# A nanobody against a bacterial DUF5615 protein

A tryptophan on a strand was the most distinctive residue of this site on the target, a bacterial DUF5615 domain-containing protein. Around it lay acidic loop residues and a largely nonpolar helical surface bearing an arginine. The complexes were predicted, and every effect on binding was inferred from those models rather than measured.

Target sequence: MASVGHDVVWAGDWPEDPGDEIILARAYDDRGILVTLDKDFGELAVFRGSPHCGILRLVDFRASQQAAVCVQVLRKHADELAAGAIITAEPGILRIRNPHHPPS

Starting nanobody: EVQLLESGGGLVQAGDSLRLSCAASGRLFRSSAMGWFRQAPGKEREFVAAITRKGGSTYYADSVKGRFTISRDNAKNTVYLQMNSLKPEDTAIYYCAAAEFWIKGFIGYEEAWAYWGQGTQVTVSS

Modelled complex:
């Protein structure tokens, strides 16, 4: 069931793009799920181990569809995202990459 | 069961003020960003104002900036819209809305808002 009160961070909230690592750090500090329209957002930073509380990418949707799709995915998958999943949504396709925790 | 209930609408003259209220269930209110939309006769419903779940940020349509103020009283589970300097073009049915997820890029789209009141009529005569 979708958790009530999940915080969400919009990647477009910055007037000048400070870079993926800074945006991810801000979302993590807020324990927020990061929402972006950029299909490649954060790939290098996540590969390098930057922590996050979920990334939702909305790709190739028309502007009129983006809000509805975003809400639909969050209602179904917010708990997975908050646990660190990365979800890429495209028309007809939902790709979920679950988190893993390497030994350290 | 009724989750959002608007009140405070009415007939006023241009230049007057009016305060709308929207009472919400406590669970819905505490978990949600709150907003107001309006629908004028013959037009699509449009965004008016929104306030974050904790009340730290507010957003307004350009047409109402400086005249309308959204606020929330978490103790009373109520969101308000203070409407000052009313104009005939503000005539509309005003709807209270709640969103489970605050997605700043989408707050102006009614599809981002899952819960809606029945609306209250505001009529501004010239």
């Amino acid at each position: 069931m979708a958790s009530v009160g999940h915080d969400v961070v919009w990647a477009g909230d910055w007037p000048e793009d400070p870079g993926d690592e800074i945006i991810l750090a801000r979302a993590y500090d807020d324990r927020g799920i990061l929402v972006t329209l950029d299909k490649d957002f954060g790939e290098l930073a996540v590969f390098r181990g930057s922590p996050h509380c979920g990334i939702l990418r909305l790709v190739d949707f028309r502007a009129s569809q983006q809000a509805a799709v975003c809400v639909q995915v969050l209602r179904k998958h917010a708990d997975e995202l908050a646990a660190g999943a990365i979800i890429t949504a495209e028309p007809g396709i939902l790709r979920i990459r679950n988190p893993h925790h390497p030994p350290s | 069961e009724v989750q959002l209930l608007e009140s405070g609408g009415g007939l006023v003259q241009a230049g007057d003020s009016l305060r709308l209220s929207c009472a919400a269930s406590g669970r819905l209110f505490r978990s949600s960003a709150m907003g107001w939309f309006r629908q004028a006769p013959g037009k699509e419903r449009e965004f008016v104002a929104a306030i974050t779940r904790k009340g730290g940020s507010t957003y307004y349509a350009d047409s109402v900036k400086g005249r309308f103020t959204i606020s929330r009283d978490n103790a009373k589970n109520t969101v308000y819209l203070q409407m000052n300097s009313l104009k005939p073009e503000d005539t509309a049915i005003y709807y209270c809305a709640a969103a489970e997820f605050w997605i700043k890029g989408f707050i102006g789209y009614e599809e981002a808002w899952a819960y809606w009141g029945q609306g209250t009529q505001v009529t501004v005569s010239s």

Residues were numbered sequentially along each chain, without an antibody numbering scheme. Each mutant was made from the best design so far, the incumbent, and compared with it.

At the start, the nanobody's CDR3 made most of the contacts, with Phe101, Ile103 and Phe106 against nonpolar target side chains. Its Glu100 and Lys104 formed salt bridges with the target's Arg75 and Asp13, while Arg53 in CDR2 paired with the target's Asp7.

## CDR3 along the strand and helical surface

With Gly105Ser + Phe106Tyr in CDR3, predicted affinity was much lower. Gly105 had only grazed the target's Trp10, whereas Phe106 had rested against Trp10, Leu58, Gln66, Ala67 and Cys70. The mutant could not be placed reliably on the target. A hydroxyl may have been costly in those mostly nonpolar surroundings, but the serine could also have been responsible.

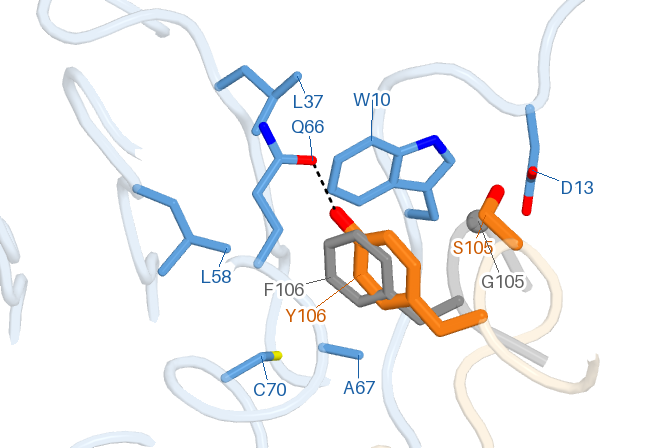
Gly105Ser + Phe106Tyr near the target's Trp10, Leu58, Gln66, Ala67 and Cys70, with old side chains gray, new ones orange and target residues blue. Only one of the repeated predictions is pictured each time, with dashes for its possible hydrogen bonds; some don't hold up in repeat predictions, and the text doesn't count them.

Computed binding went up with Lys104Thr. The lysine had lain against the target's Trp10 and Asp13, forming a salt bridge with the latter, and the threonine kept only the Trp10 contact. An exposed ion pair often gains little once its partners have shed water, and a short, branched residue may have steadied the loop. This mutant became the incumbent.

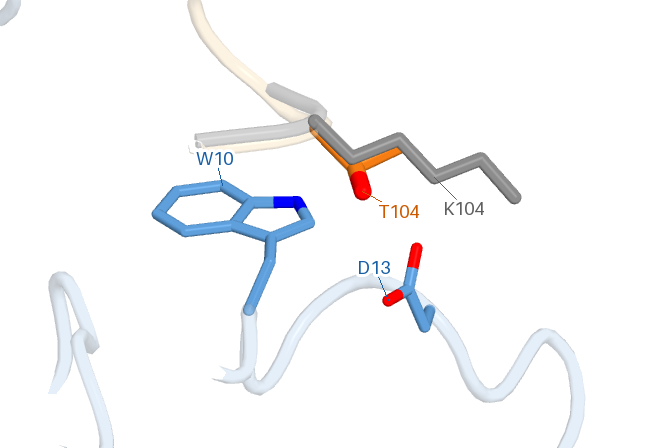
Lys104Thr beside the target's Trp10 and Asp13.

Phe101Gln was predicted to be severely damaging. The CDR3 phenylalanine had spanned the target's strand residue Val8 and helical Leu74 and Arg75, and with glutamine no dependable binding mode emerged. Because this swap came alone, it showed that the position mattered, probably because a flexible amide could not cover that nonpolar patch as the ring had.

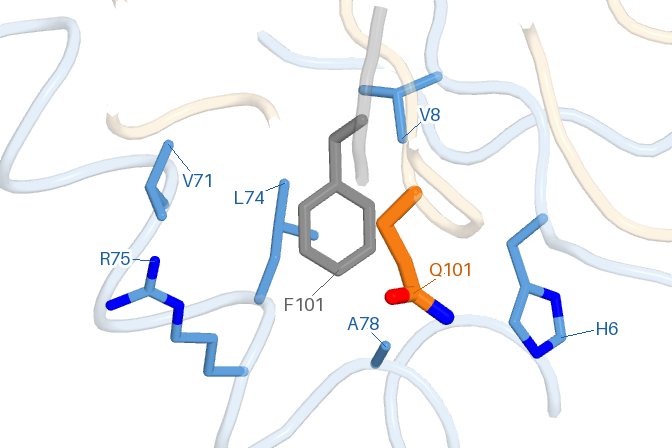
Phe101Gln among the target's Val8, Leu74, Arg75 and neighbouring residues.

Thr104Phe sent computed binding sharply down. Threonine had sat against the target's Trp10, but an aromatic ring in its place left the complex without a trustworthy arrangement. The spot beside Trp10 and Asp13 seemed to accept a compact or flexible polar residue more readily than a rigid, bulky one.

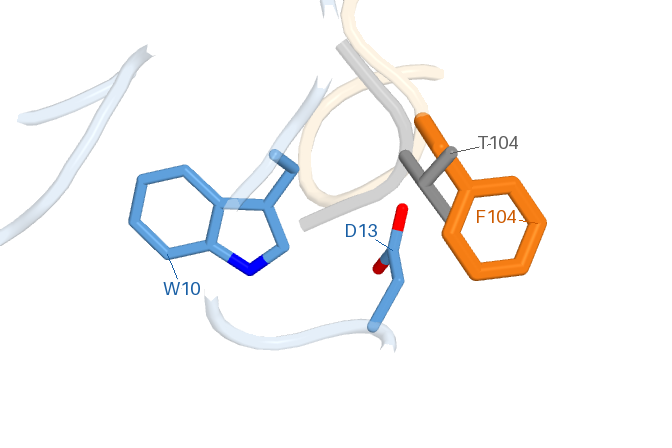
Thr104Phe next to the target's Trp10 and Asp13.

For Phe101Tyr + Ala114Glu, both in CDR3, predicted affinity was far lower. Tyrosine kept the contacts with the target's Val8, Leu74 and Arg75 and added His6. Where Ala114 had just brushed Arg75, glutamate formed a salt bridge with it and also touched Val71. The only contact lost was between the nanobody's Glu111 and the target's Ala67, so the contacts did not explain the size of the drop.

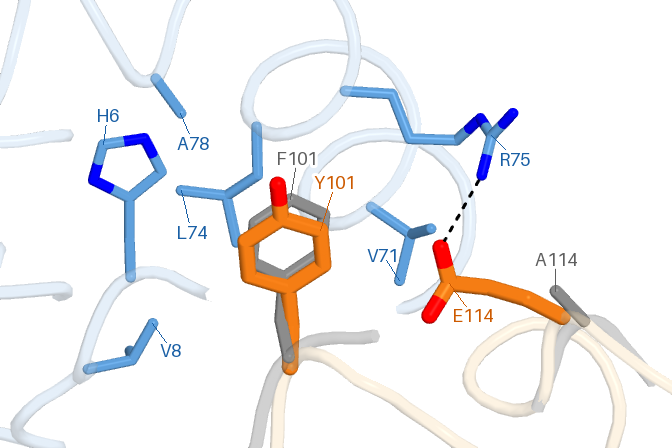
Phe101Tyr + Ala114Glu with the target's His6, Val8, Val71, Leu74 and Arg75.

The pair Gly105Phe + Ala112Pro was predicted to be highly damaging. Both original CDR3 residues had been at the fringe, Gly105 near the target's Trp10 and Ala112 near its Ala67 and Val71. The mutant's placement was too uncertain to read. Proline restricts the backbone and phenylalanine adds considerable bulk, so either might have distorted the loop.

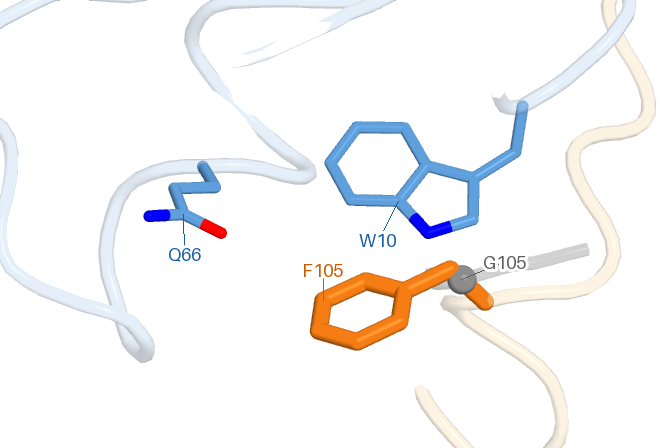
Gly105Phe near the target's Trp10 and Gln66.

Computed binding went down with Phe106Leu. Leucine still touched the target's Trp10, Gln66, Ala67 and Cys70 but no longer reached Leu58, and the nanobody's Ile103 lost its contact with the target's Leu74. Being hydrophobic was apparently not enough here, and the position seemed to need the reach of a ring.

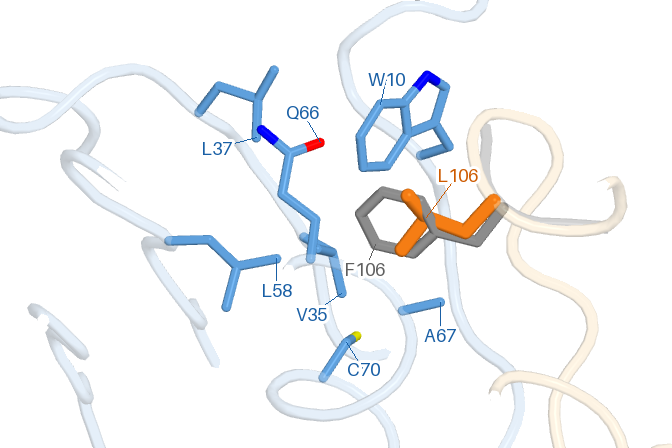
Phe106Leu among the target's Trp10, Leu58, Gln66, Ala67 and Cys70.

Ser31Ala + Thr104Trp gave a much lower predicted affinity. Ser31 in CDR1 had been in marginal contact with the target's Val4, and Thr104 had leaned on Trp10. No convincing complex was obtained. The result agreed with the earlier phenylalanine at 104 in suggesting that large rings fitted poorly there, although the alanine's share was unknown.

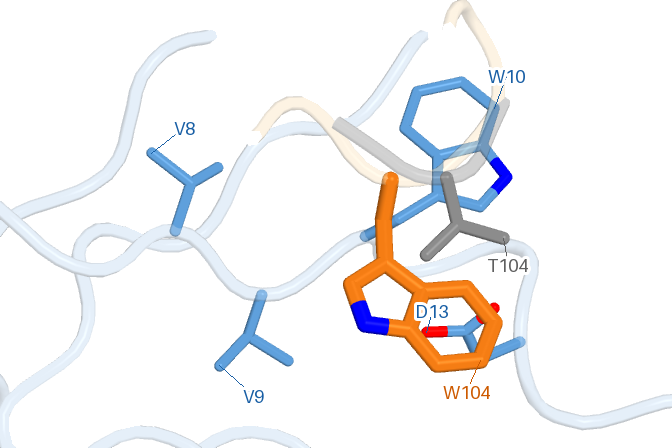
Thr104Trp, laid onto the earlier design's pose, near the target's Val8, Trp10 and Asp13.

Phe101Pro + Ala114Arg drove computed binding far down. The swaps removed the ring that had covered the target's Val8, Leu74 and Arg75, and put a positive charge where alanine had skimmed Arg75. The modelling did not settle on a bound position. Lost packing, a constrained backbone and charge repulsion were all plausible causes.

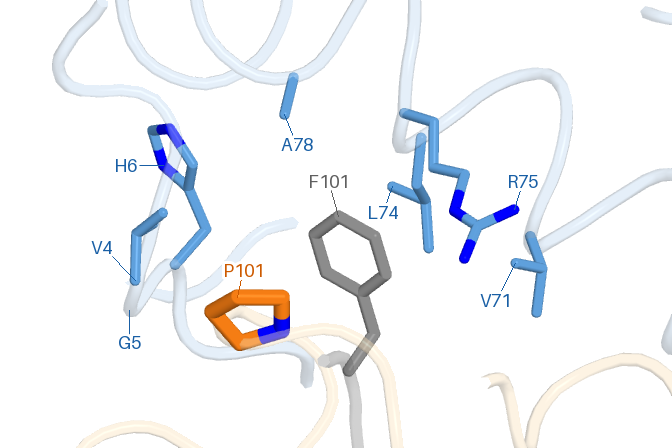
Phe101Pro, laid onto the earlier design's pose, near the target's His6, Val71, Leu74 and Arg75.

Phe101Asn + Gly105Arg was predicted to be very damaging. The nanobody lost its aromatic cover for the target's Val8, Leu74 and Arg75, and the light touch of Gly105 on Trp10 gave way to a long, charged residue. No reliable docking resulted. Since an amide at 101 had already been costly alone, this mutant said little about arginine at 105.

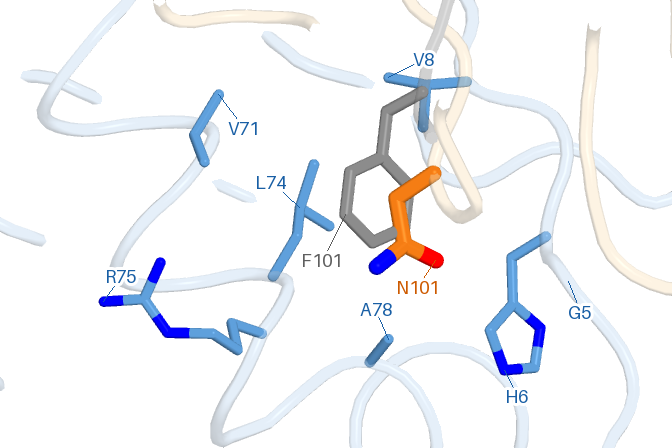
Phe101Asn among the target's Val8, Leu74, Arg75 and surrounding residues.

## CDR2 and the CDR3 positions near Ala67 and Trp10

Predicted affinity was higher with Arg53Leu + Tyr109Asp. Leu53 in CDR2 made no consistent target contact, but the neighbouring Lys54 took over the salt bridge to the target's Asp7. In CDR3, Asp109 touched the target's Ala67 as tyrosine had done. The nanobody's Thr104 traded its Trp10 contact for a hydrogen bond to Asp13, and its Glu111 came away from Ala67. The gain may have come from this resettling of polar contacts, though neither swap was tested alone. Both were carried forward.

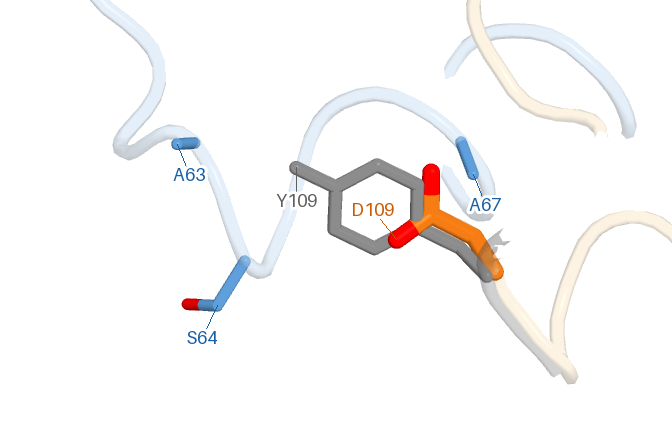
Tyr109Asp beside the target's Ala63, Ser64 and Ala67.

The CDR3 pair Trp102Phe + Gly105Lys was predicted to be advantageous. Position 102 stayed at the edge of the target's Val8, while Lys105 lay against Trp10, which glycine had scarcely reached. The nanobody's Phe106 gave up its own Trp10 contact, and its Lys54 drew closer to Asp7. Lysine can lay its carbon chain along an indole ring while keeping its charge in water, which may have helped, as may the smaller ring at 102. The pair entered the incumbent.

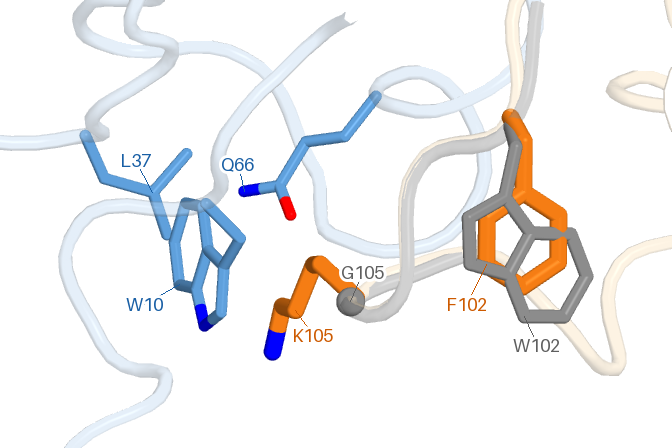
Trp102Phe + Gly105Lys, with the target's Trp10, Leu37 and Gln66.

Computed binding went down steeply with Phe102Lys + Lys105Met. Lys102 remained as peripheral to the target's Val8 as phenylalanine had been, and Met105 kept Trp10 while adding Leu37. The nanobody's Lys54 lost its close packing with Asp7. These modest changes did not account for the result, although a ring at 102 might have supported the loop's shape, or the charge at 105 might have mattered.

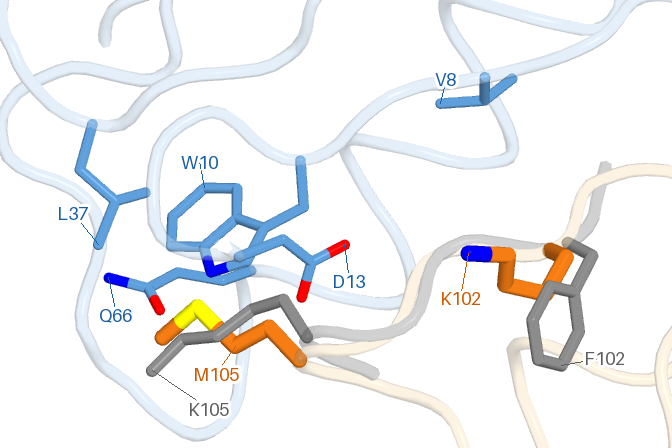
Phe102Lys + Lys105Met near the target's Val8, Trp10 and Leu37.

## The target's N-terminal loop and the adjoining surface

Arg30Glu + Ser31Met in CDR1 brought a higher predicted affinity. Arg30 had grazed the target's Val4, and Glu30 was similarly marginal near Gly5. Ser31 had only skirted Val4 and Gly5, whereas Met31 made a backbone hydrogen bond to Ser3. The nanobody's Phe29 also settled onto Val4, while its Lys54 packed less closely with Asp7. The benefit probably reflected a better fit of CDR1 along the target's N-terminal loop more than any one side chain. This mutant replaced the incumbent.

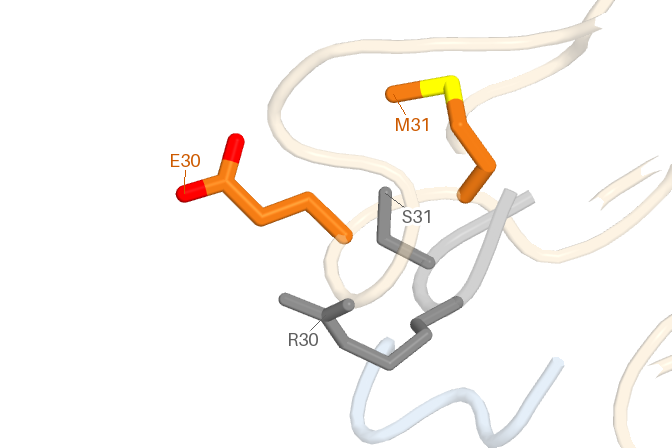
Arg30Glu + Ser31Met, with the old binder laid onto the new pose and no target residue close enough to be drawn.

Lys54Arg + Phe106Trp was predicted to be tolerated, with binding about unchanged. Arg54 in CDR2 kept the salt bridge to the target's Asp7 and added hydrogen bonds to Ser3 and the Gly5 backbone. Trp106 in CDR3 retained Leu58, Gln66, Ala67 and Cys70 and extended to Val35 and Leu37, but the nanobody's Ile103 lost Leu74. The larger residues may have displaced as much as they added, and the incumbent stayed.

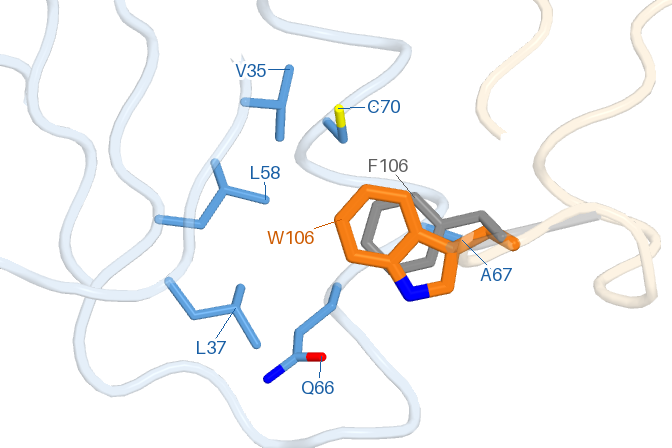
Phe106Trp among the target's Val35, Leu37, Leu58, Gln66, Ala67 and Cys70.

With Ser32Asp + Phe101Met, computed binding went down drastically. Ser32 in CDR1 had lightly touched the target's Ser3 and His6, while Phe101 by then contacted His6, Val8, Leu74, Arg75 and Ala78. The mutant had no well-defined position on the target. Methionine may have lacked the flat shape this patch suited, though the new negative charge at 32 could also have interfered.

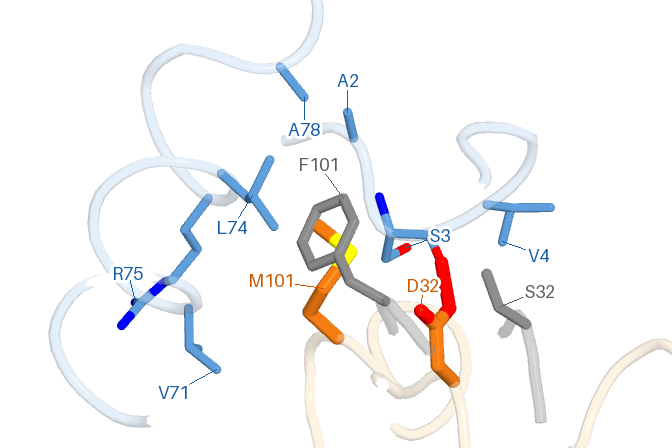
Ser32Asp + Phe101Met near the target's Ser3, Val4, Leu74, Arg75 and Ala78.

## The resulting interface

The best design carried Arg30Glu + Ser31Met + Arg53Leu + Trp102Phe + Lys104Thr + Gly105Lys + Tyr109Asp. Its predicted affinity was far higher than that of the starting nanobody, and its interface was modelled with confidence.

Final nanobody: EVQLLESGGGLVQAGDSLRLSCAASGRLFEMSAMGWFRQAPGKEREFVAAITLKGGSTYYADSVKGRFTISRDNAKNTVYLQMNSLKPEDTAIYYCAAAEFFITKFIGDEEAWAYWGQGTQVTVSS

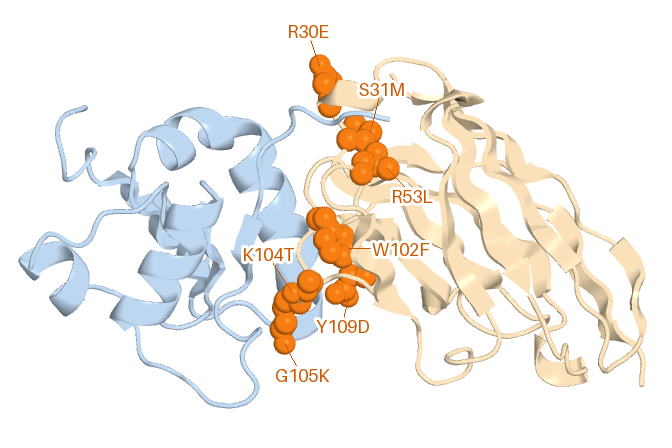
The whole final complex, with the target pale blue, the nanobody pale orange and side chains that differ from the start as orange spheres.

The predictions favored a nonpolar CDR3 core, with Phe101 over the target's Val8, Leu74 and Arg75, Ile103 against Val8 and Leu74, and Phe106 against Leu58, Gln66, Ala67 and Cys70. Tryptophan at 106 was tolerated alongside Arg54. Next to this core, they favored a small polar residue at 104 for the target's Asp13, and lysine at 105 along Trp10, introduced together with Phe102.

At the rim, the favored design paired Glu100 with the target's Arg75 and a basic residue at 54 with Asp7, while Asp109 and Glu111 met Ala67 and Ala68. Its CDR1 followed the target's N-terminal loop through the packing of Leu28 and Phe29 and backbone hydrogen bonds to Ser3 and Val4.

The predictions argued against replacing Phe101, shrinking Phe106 to leucine or putting a large ring at 104. They also gave no support to adding contacts for their own sake, since mutants that touched more of the target could fare no better, or much worse.